Residue chemistry at the interface between a nanobody and an Hpt domain

The target was the Hpt domain-containing protein from Hyphomicrobiales, a small helical domain. Structures and binding outcomes alike were computed here, and nothing was measured. Residues are numbered sequentially along each chain.

Target sequence: MSGPTSGSIHNRFRKRCRREHDWIDELINRNEPLSSDEEAELILRVHSLAGAGGTFGYPEISERALRTEQVMRETSCTGPESREAVEALLQALEAAAEE

Starting nanobody sequence: QVQLQESGGGLVQAGGSLRLSCTASGRTFSIYAAGWFRQAPGKDREFVAAIMWSDGSSDNAGSVKGRFTISRDNAKNTVYLQMNSLKPEDTAVYYCAALVIIDGSKELYDQYWGQGTQVTVSS

Predicted starting complex, target first:
Amino acid sequence: MSGPTSGSIHNRFRKRCRREHDWIDELINRNEPLSSDEEAELILRVHSLAGAGGTFGYPEISERALRTEQVMRETSCTGPESREAVEALLQALEAAAEE
Amino acid sequence: QVQLQESGGGLVQAGGSLRLSCTASGRTFSIYAAGWFRQAPGKDREFVAAIMWSDGSSDNAGSVKGRFTISRDNAKNTVYLQMNSLKPEDTAVYYCAALVIIDGSKELYDQYWGQGTQVTVSS
Repeated sequence: MSGPTSGSIHNRFRKRCRREHDWIDELINRNEPLSSDEEAELILRVHSLAGAGGTFGYPEISERALRTEQVMRETSCTGPESREAVEALLQALEAAAEE
Repeated sequence: QVQLQESGGGLVQAGGSLRLSCTASGRTFSIYAAGWFRQAPGKDREFVAAIMWSDGSSDNAGSVKGRFTISRDNAKNTVYLQMNSLKPEDTAVYYCAALVIIDGSKELYDQYWGQGTQVTVSS
């Protein structure tokens, strides 16, 4: 990644990436359907990751979050296109969190 | 909603300095964070610096560390980029971005971008 990697803002954002990664991963992989409240919260958190990623210099997170939000709104939160997009977003979140 | 307007770009000799400004305007809003980015022709947009609105803590990209300083004026809703010791490789369109609070308790923000201001550093 070409953004800053050691500043206090980026340390806070990396911690958020780990937290969001774990929350999304657990939600998507559980054996129960999502409630309407869970779907709404998922979309809002993905939307916020897109903005924060863009602002703090994590373009892969921003791009993958934007795609994920678009697919979830156009189809469903747990359909095959959304699961593919979420998997890509989770990879970017994990990479940022491990730096 | 919120509009961001950059200013302060221009032509400068290598070794010189410029100060960029970006002012946010619109109906009632609160800024969470702001940043500066740049894009040279044919290249991807890259991060330059970011600042937290509440306490002014900031981070810079390694390529500009020690030369560029980001700052903000809360009262004017303005973020600045002081660029010193400019090099030809700093030539780019510089964009500001801001995260505006939707719901601070849930860390929900919207992002806005300015239109950009050209900085050209001649050798």

The site posed a mixed chemical problem. Its apolar part, built around the target's Ile9, Gly51, Ala52, Thr55 and Phe56, called for close-fitting hydrophobic side chains. Beside it lay a basic strip, Arg12, Arg16 and Arg19, with the acidic Glu41 and the polar His47 and Ser48 nearby. In the starting nanobody, Ala33, Phe47, Met52 and Leu99 covered Phe56, while Asp59 of CDR2 hydrogen-bonded around Ser8 to His10. In CDR3, Glu107 paired with Arg16 and Arg19, Leu108 lay against Leu44 and Arg45, Asp110 hydrogen-bonded to His47, and Gln111 to Gly51 and Thr55. This design was the first "current lead", against which each variant was compared.

1. Binding by the Tyr32 to His (CDR1), Ser57 to Gly (CDR2) and Glu107 to Trp (CDR3) variant was predicted to trail that of the starting design, which remained the lead. Tyr32 and Ser57 had only grazed the target, at Phe56 and at Ser8 and Ile9. Glu107 had formed salt bridges with Arg16 and Arg19. No reliable placement was obtained for the variant, so its new contacts cannot be read. Tryptophan's lack of negative charge beside two arginines may have contributed.

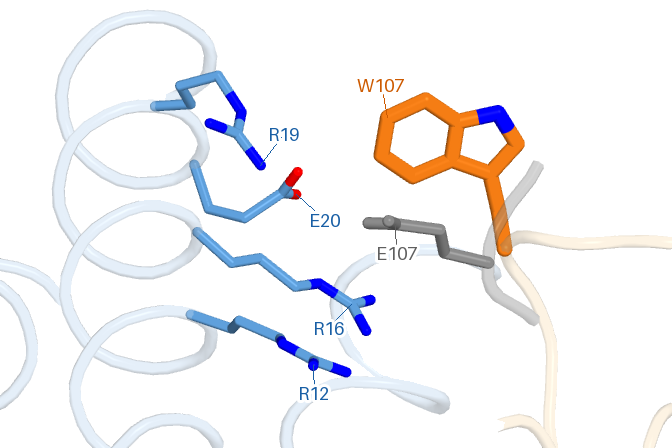
Close-up of the Glu107 to Trp mutation, with the old side chain in gray, the new one in orange and the target's Arg12, Arg16, Arg19 and Glu20 in blue. Dashes in these pictures mark polar contacts in a single prediction; only those that persist from model to model count as bonds in the text.

2. Leu108 to Arg with Tyr109 to His, both in CDR3, was likely a large improvement, and the pair was carried forward. Arg108 kept contact with the target's Leu44 and added a salt bridge with Glu41. Residue 109, previously at the edge of the interface, now hydrogen-bonded to Arg16, touched Ser48 and Ala52, and gave a backbone hydrogen bond to Ser48. Glu107 lost its salt bridge with Arg16. The new charge pair with Glu41 probably helped, although the two mutations were not separated.

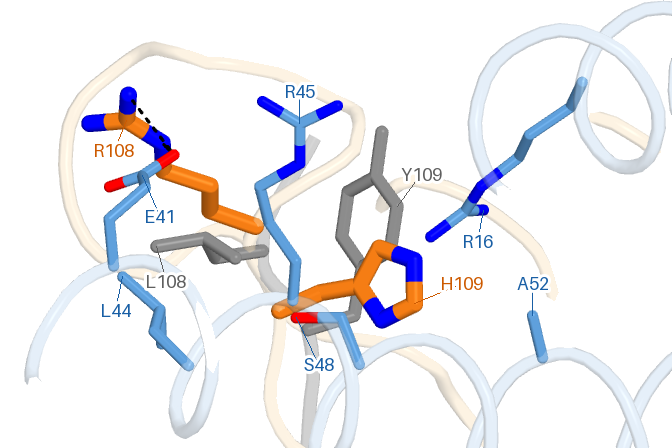
Close-up of the Tyr109 to His and Leu108 to Arg mutations, with the target's Arg16, Glu41, Leu44, Arg45, Ser48 and Ala52.

3. The Arg108 to Leu, His109 to Tyr and Asp110 to Ser variant, all in CDR3, bound the target far worse than the current lead, probably, and was not kept. Leu108 touched Leu44 and Arg45 but gave up the salt bridge with Glu41. Tyr109 kept its hydrogen bonds to Arg16 and Ser48 but no longer lay against Ser48 and Ala52, and Ser110 still hydrogen-bonded to His47. The lost charge pair may have contributed, but so many surviving contacts leave the size of the drop unexplained.

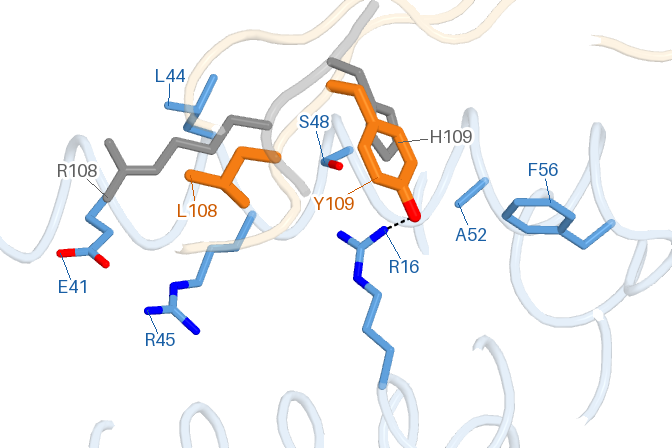
Close-up of the His109 to Tyr and Arg108 to Leu mutations, with the target's Arg16, Glu41, Leu44, Arg45, Ser48, Ala52 and Phe56.

4. Binding by the Asp59 to Asn (CDR2) and His109 to Tyr (CDR3) variant was predicted to fall far short of the current lead, which stood. In the lead, Asp59 touched Gly7 and Ile9 and its side chain hydrogen-bonded to the backbone of His10, while His109 engaged Arg16, Ser48 and Ala52. The model of the variant was too uncertain to show what replaced these contacts. Neither mutation can be blamed alone.

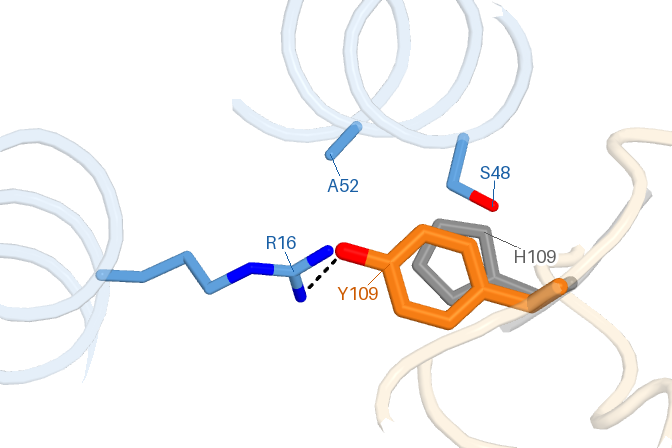
Close-up of the His109 to Tyr mutation, with the target's Arg16, Ser48 and Ala52.

5. Glu107 to Gln, a single mutation in CDR3, was likely a setback, and the lead was unchanged. Glu107 had formed a salt bridge with Arg19, lain against Arg16 and given backbone hydrogen bonds to Arg16 and Ser48, despite sitting near the like-charged Glu20 of the target. Gln107 retained only the backbone hydrogen bond to Ser48. The simplest inference is that a neutral side chain cannot replace a negative one beside these arginines.

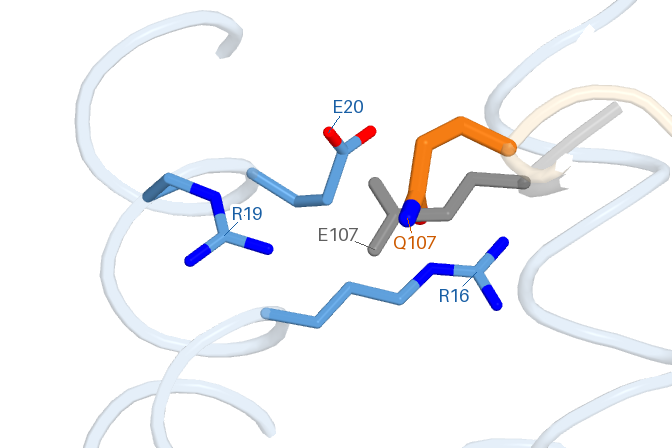
Close-up of the Glu107 to Gln mutation, with the target's Arg16, Arg19 and Glu20.

6. The Ser58 to Thr (CDR2) and Gln111 to Tyr (CDR3) variant bound the target far worse, probably, and was set aside. Ser58 had made only marginal contact with Ile9. Gln111 had been more involved, hydrogen-bonding to the backbone of Gly51 and to Thr55. The variant could not be placed with confidence, so the contacts do not show how tyrosine was accommodated, or whether it was.

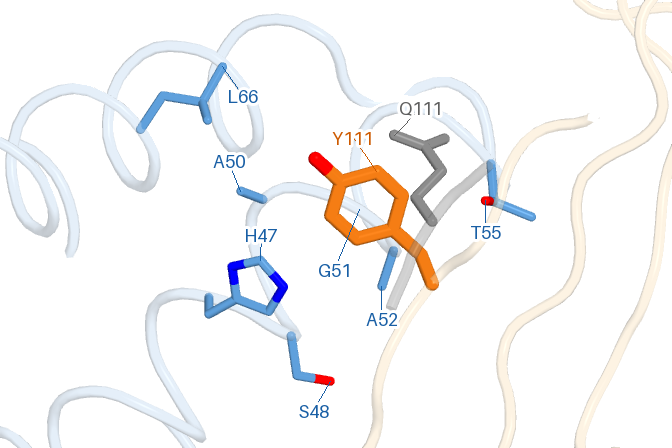
Close-up of the Gln111 to Tyr mutation, with the target's His47, Ser48, Ala50, Gly51, Ala52, Thr55 and Leu66.

7. Binding by the Ile51 to Met and Ser58 to Gly variant, both in CDR2, was predicted to trail that of the current lead, which was retained. Both positions skirted Ile9 before and after. Elsewhere, Phe47 gained contact with Thr55 and Met52 with Arg12, while Ser57 lost a hydrogen bond to Arg12. That lost polar contact may have mattered, but these small shifts do not clearly account for the result.

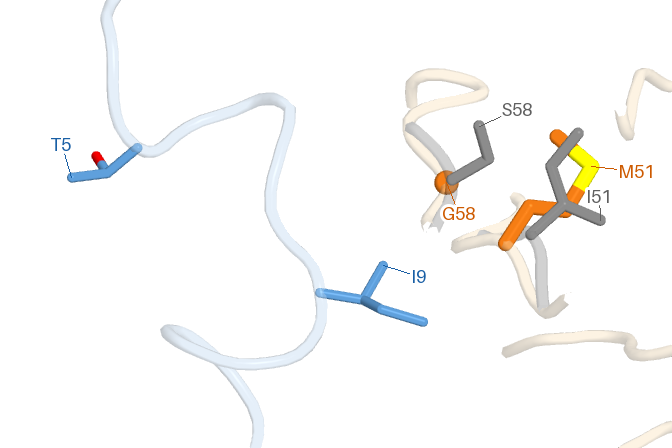
Close-up of the Ser58 to Gly and Ile51 to Met mutations, with the target's Thr5 and Ile9.

8. Ala33 to Asp in CDR1 with Ile51 to Asn in CDR2 was likely a large setback, and neither mutation was kept. Ala33 had rested against the ring of Phe56, and Ile51 had lightly met Ile9. The variant gave no trustworthy arrangement at the interface. Placing a charged and a polar side chain near apolar target residues is a plausible cause.

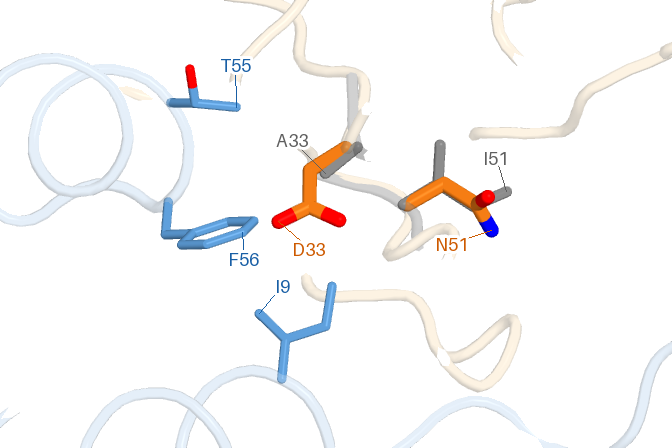
Close-up of the Ala33 to Asp and Ile51 to Asn mutations, the variant laid onto the earlier design's pose, with the target's Ile9, Thr55 and Phe56.

9. The Met52 to Leu (CDR2), Arg108 to Thr and Gln111 to Leu (both CDR3) variant bound the target far worse, probably, so the lead held. The nanobody settled in a different pose. Residue 52 moved from Ile9 and Phe56 to Ser48 and Gly51, residue 108 from Glu41 and Leu44 to Arg19, and residue 111 from Gly51 and Thr55 to Glu41. Leu111 could not replace the hydrogen bonds of Gln111, one possible factor among three joint changes.

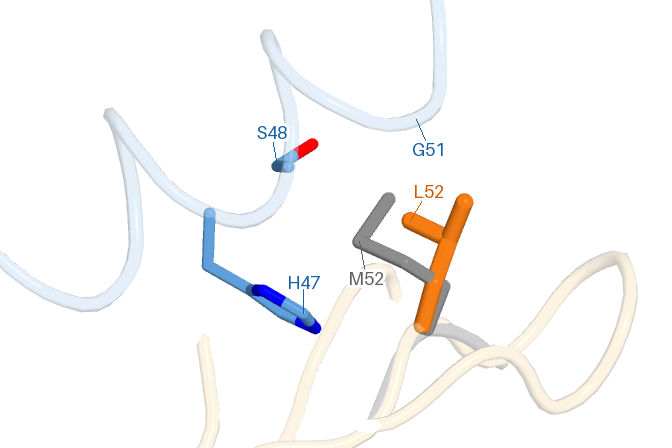
Close-up of the Met52 to Leu mutation, the old binder laid onto the new pose, with the target's His47, Ser48 and Gly51.

10. Binding by the Ala97 to Pro variant, a single mutation in CDR3, was predicted to surpass that of the current lead by a wide margin, and proline was carried forward. Ala97 had only skimmed Thr55, whereas Pro97 lay firmly against it. Proline's larger, more rigid apolar surface probably suited this spot, although one improved contact hardly explains so large a gain.

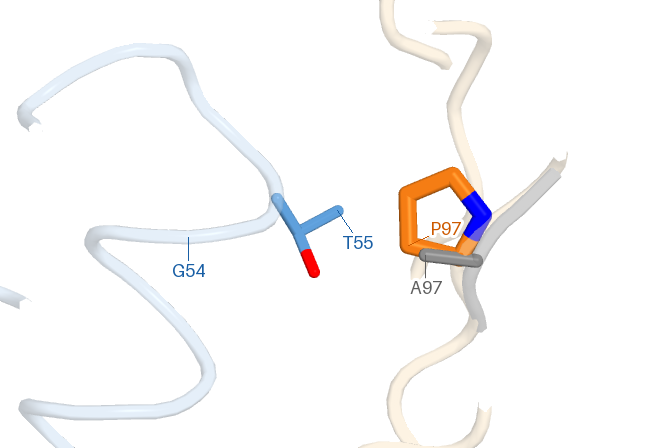
Close-up of the Ala97 to Pro mutation, with the target's Gly54 and Thr55.

11. Ser58 to Thr in CDR2 with Arg108 to Leu in CDR3 was likely a large setback, and the lead did not change. Ser58 had contributed little beyond slight contact with Ile9, while Arg108 held the salt bridge with Glu41 and lay against Leu44. No dependable pose emerged. Leucine's inability to pair with Glu41 is a reasonable suspicion, but the model cannot confirm it.

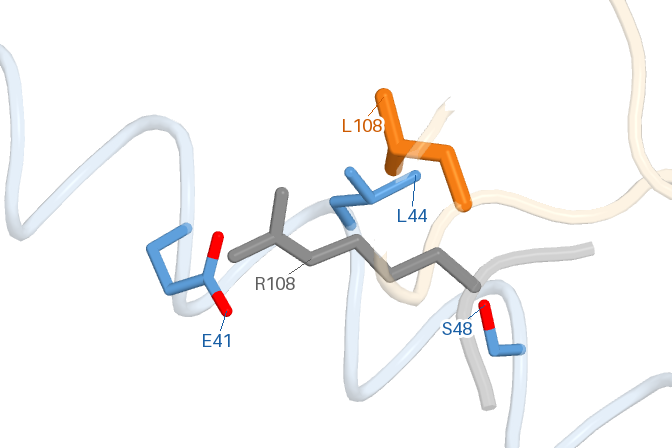
Close-up of the Arg108 to Leu mutation, the variant laid onto the earlier design's pose, with the target's Glu41, Leu44 and Ser48.

12. The Tyr32 to Glu (CDR1), Ser58 to Asn (CDR2) and Ile102 to Glu (CDR3) variant bound the target far worse, probably, and was dropped. Tyr32 lost its contact with Phe56, and residue 102 its slight one with Leu44. Asn58 stayed at the margin, near Ser8 and Ile9. Leu99 also came away from Phe56, and Glu107 lost its backbone hydrogen bond to Arg16. New contacts by Phe37, Phe47 and Asp59 did not compensate. Two added charges near apolar residues may be the reason.

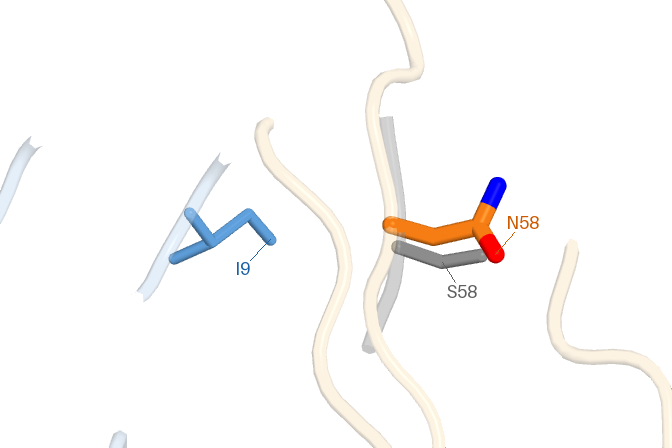
Close-up of the Ser58 to Asn mutation, with the target's Ile9.

13. Binding by the Ala50 to Pro, Ser58 to Asp (both CDR2) and Glu107 to Arg (CDR3) variant was predicted to trail far behind that of the current lead, which stayed in place. Ala50 had brushed Ile9, Thr55 and Phe56, and Ser58 had brushed Ile9, while Glu107 held Arg16 and Arg19. The variant's pose could not be settled. Reversing the charge at 107 would be expected to set arginine against arginine, though the other two mutations may share the blame.

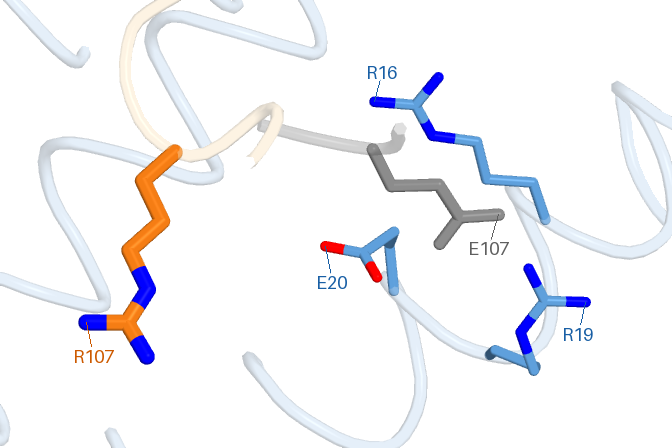
Close-up of the Glu107 to Arg mutation, the variant laid onto the earlier design's pose, with the target's Arg16, Arg19 and Glu20.

14. Ser57 to Asp in CDR2 with Leu99 to Ile and Glu107 to Leu in CDR3 was likely a large setback, and none of the three was kept. Asp57 did gain a salt bridge with Arg12 and a hydrogen bond to Ser8. Against that, Ile99 touched Ala52 and Thr55 but not Gly51 or Phe56, and Leu107 abandoned the arginines for slight contact with Leu44. Loss of the charge at 107 probably contributed.

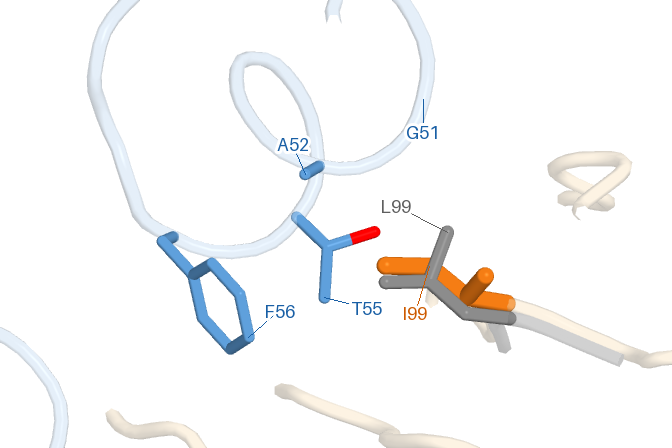
Close-up of the Leu99 to Ile mutation, with the target's Gly51, Ala52, Thr55 and Phe56.

15. The Ala33 to Leu (CDR1) and Pro97 to His (CDR3) variant bound the target worse, probably, and the lead was kept. Leu33 still met Phe56, and His97 touched Thr55 and hydrogen-bonded to it. However, Tyr32 and Phe47 lost contact with Phe56, Phe37 lost Gly54, and Lys106 came near the like-charged Arg19. The thinner apolar cover over Phe56 may have outweighed the new hydrogen bond.

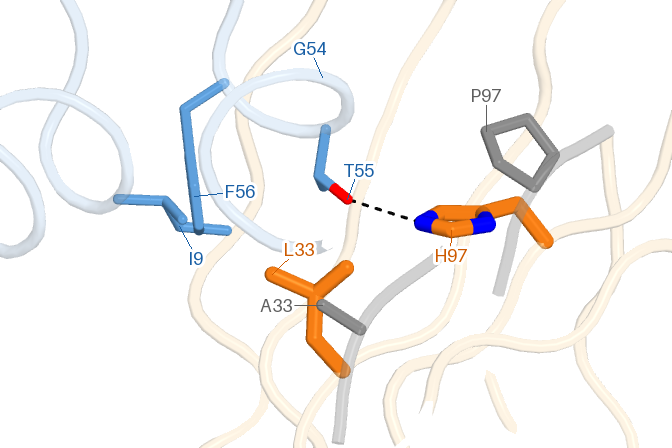
Close-up of the Ala33 to Leu and Pro97 to His mutations, with the target's Ile9, Gly54, Thr55 and Phe56.

16. Binding by the Arg108 to Asn and His109 to Phe variant, both in CDR3, was predicted to resemble that of the current lead, which was not replaced. Asn108 exchanged the salt bridge with Glu41 for a hydrogen bond to Ser48 while still touching Leu44. Phe109 lost the hydrogen bond to Arg16 but lay against Arg16, Ser48 and Ala52, and kept the backbone hydrogen bond to Ser48. Gains and losses appear to have balanced.

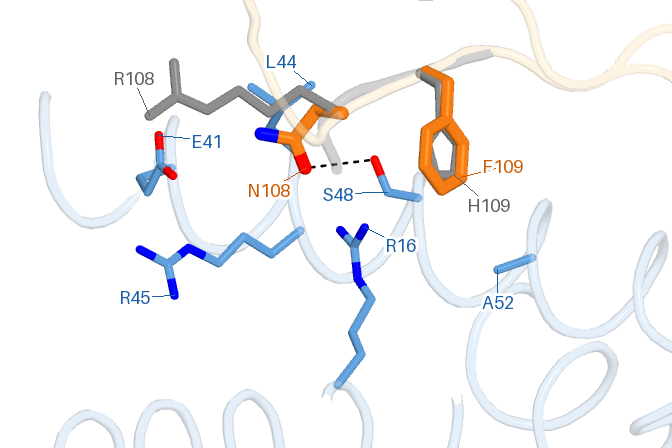
Close-up of the His109 to Phe and Arg108 to Asn mutations, with the target's Arg16, Glu41, Leu44, Arg45, Ser48 and Ala52.

17. Ser58 to Thr, alone in CDR2, was likely a wash, and serine stayed in the lead. Either residue made only passing contact with Ile9, and the added methyl group apparently found little to do. Because variant 11 was built on this same lead, its large predicted loss probably came from Arg108 to Leu, or from the combination, rather than from threonine itself.

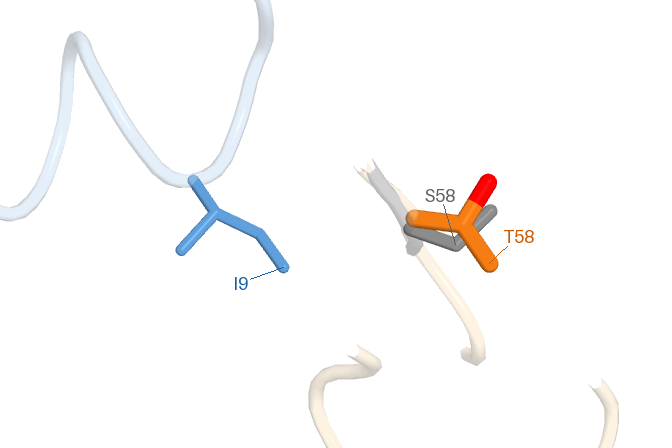
Close-up of the Ser58 to Thr mutation, with the target's Ile9.

18. The Gly104 to Pro, Arg108 to Leu and Gln111 to Tyr variant, all in CDR3, bound the target better, probably, and became the current lead. Residue 104 made no lasting contact before or after. Leu108 lay against Leu44 and Arg45, and Tyr111 exchanged hydrogen bonds to Gly51 and Thr55 for contact with His47, Ala50 and Gly51. Lys106 formed a salt bridge with Glu41, which may have offset the loss of Arg108. The three contributions remain unseparated.

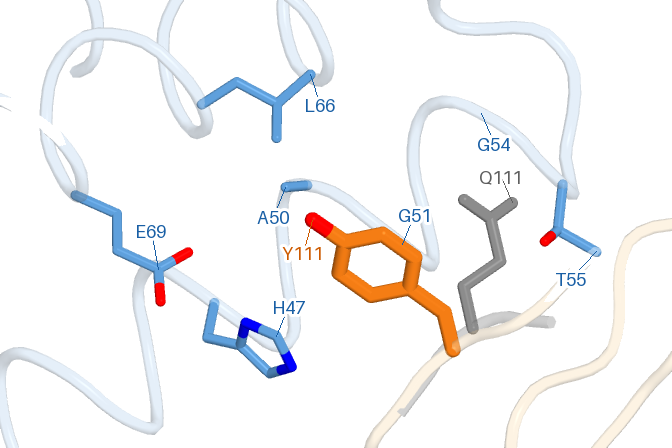
Close-up of the Gln111 to Tyr mutation, with the target's His47, Ala50, Gly51, Gly54, Thr55, Leu66 and Glu69.

19. Binding by the Leu99 to Ile variant, a single mutation in CDR3, was predicted to trail far behind that of the current lead, and leucine was retained. Ile99 still touched Ala52, Thr55 and Phe56 but lost Gly51. His109 lost its hydrogen bond to Arg16 and its contacts with Arg16 and Ser48, and Glu107 came near Glu20. Since the two residues match in size and polarity, the difference probably lies in side-chain shape.

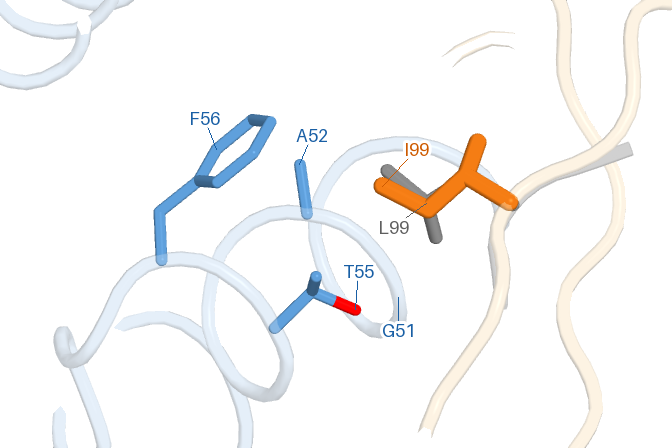
Close-up of the Leu99 to Ile mutation, with the target's Gly51, Ala52, Thr55 and Phe56.

The best design overall was therefore the lead from variant 18, predicted to bind far better than the start. It differed from the start by Pro97, Pro104, His109 and Tyr111.

Final nanobody sequence: QVQLQESGGGLVQAGGSLRLSCTASGRTFSIYAAGWFRQAPGKDREFVAAIMWSDGSSDNAGSVKGRFTISRDNAKNTVYLQMNSLKPEDTAVYYCPALVIIDPSKELHDYYWGQGTQVTVSS

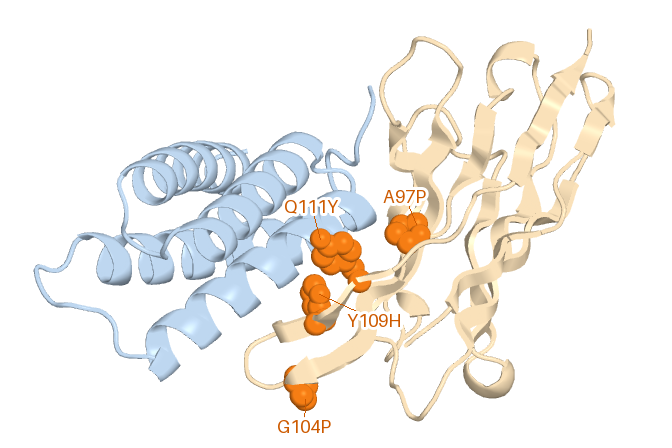
The whole final complex, with the target in pale blue, the binder in pale orange and the side chains that differ from the start as orange spheres.

The predictions favor a binder that meets this target with an apolar centre and a charged flank. Leucine at 99 is the best-supported apolar choice, since isoleucine alone was predicted to cost much. Proline at 97, also tested alone, is favored against Thr55. A small apolar residue at 33 and methionine at 52 suit the area around Phe56 and Ile9, though their replacements were tested only in company.

On the flank, the predictions favor glutamate at 107, facing the target's arginines. Glutamine alone was predicted to weaken binding, and tryptophan, arginine and leucine appeared only in losing combinations. Glu41 appears to favor a basic partner, either Arg108 or Lys106, but the Asn108 variant, predicted equal without that salt bridge, shows that the need is not absolute. Histidine at 109 is favored, with phenylalanine a possible alternative. Aspartate at 59 and 110 remains the cautious choice. Tyrosine at 111 depended on context, losing in one combination and winning in another. Position 58 seems tolerant of threonine.

What the predictions advise against is removing the negative charge at 107, reshaping the side chain at 99, or placing acidic groups against the apolar surface around Phe56.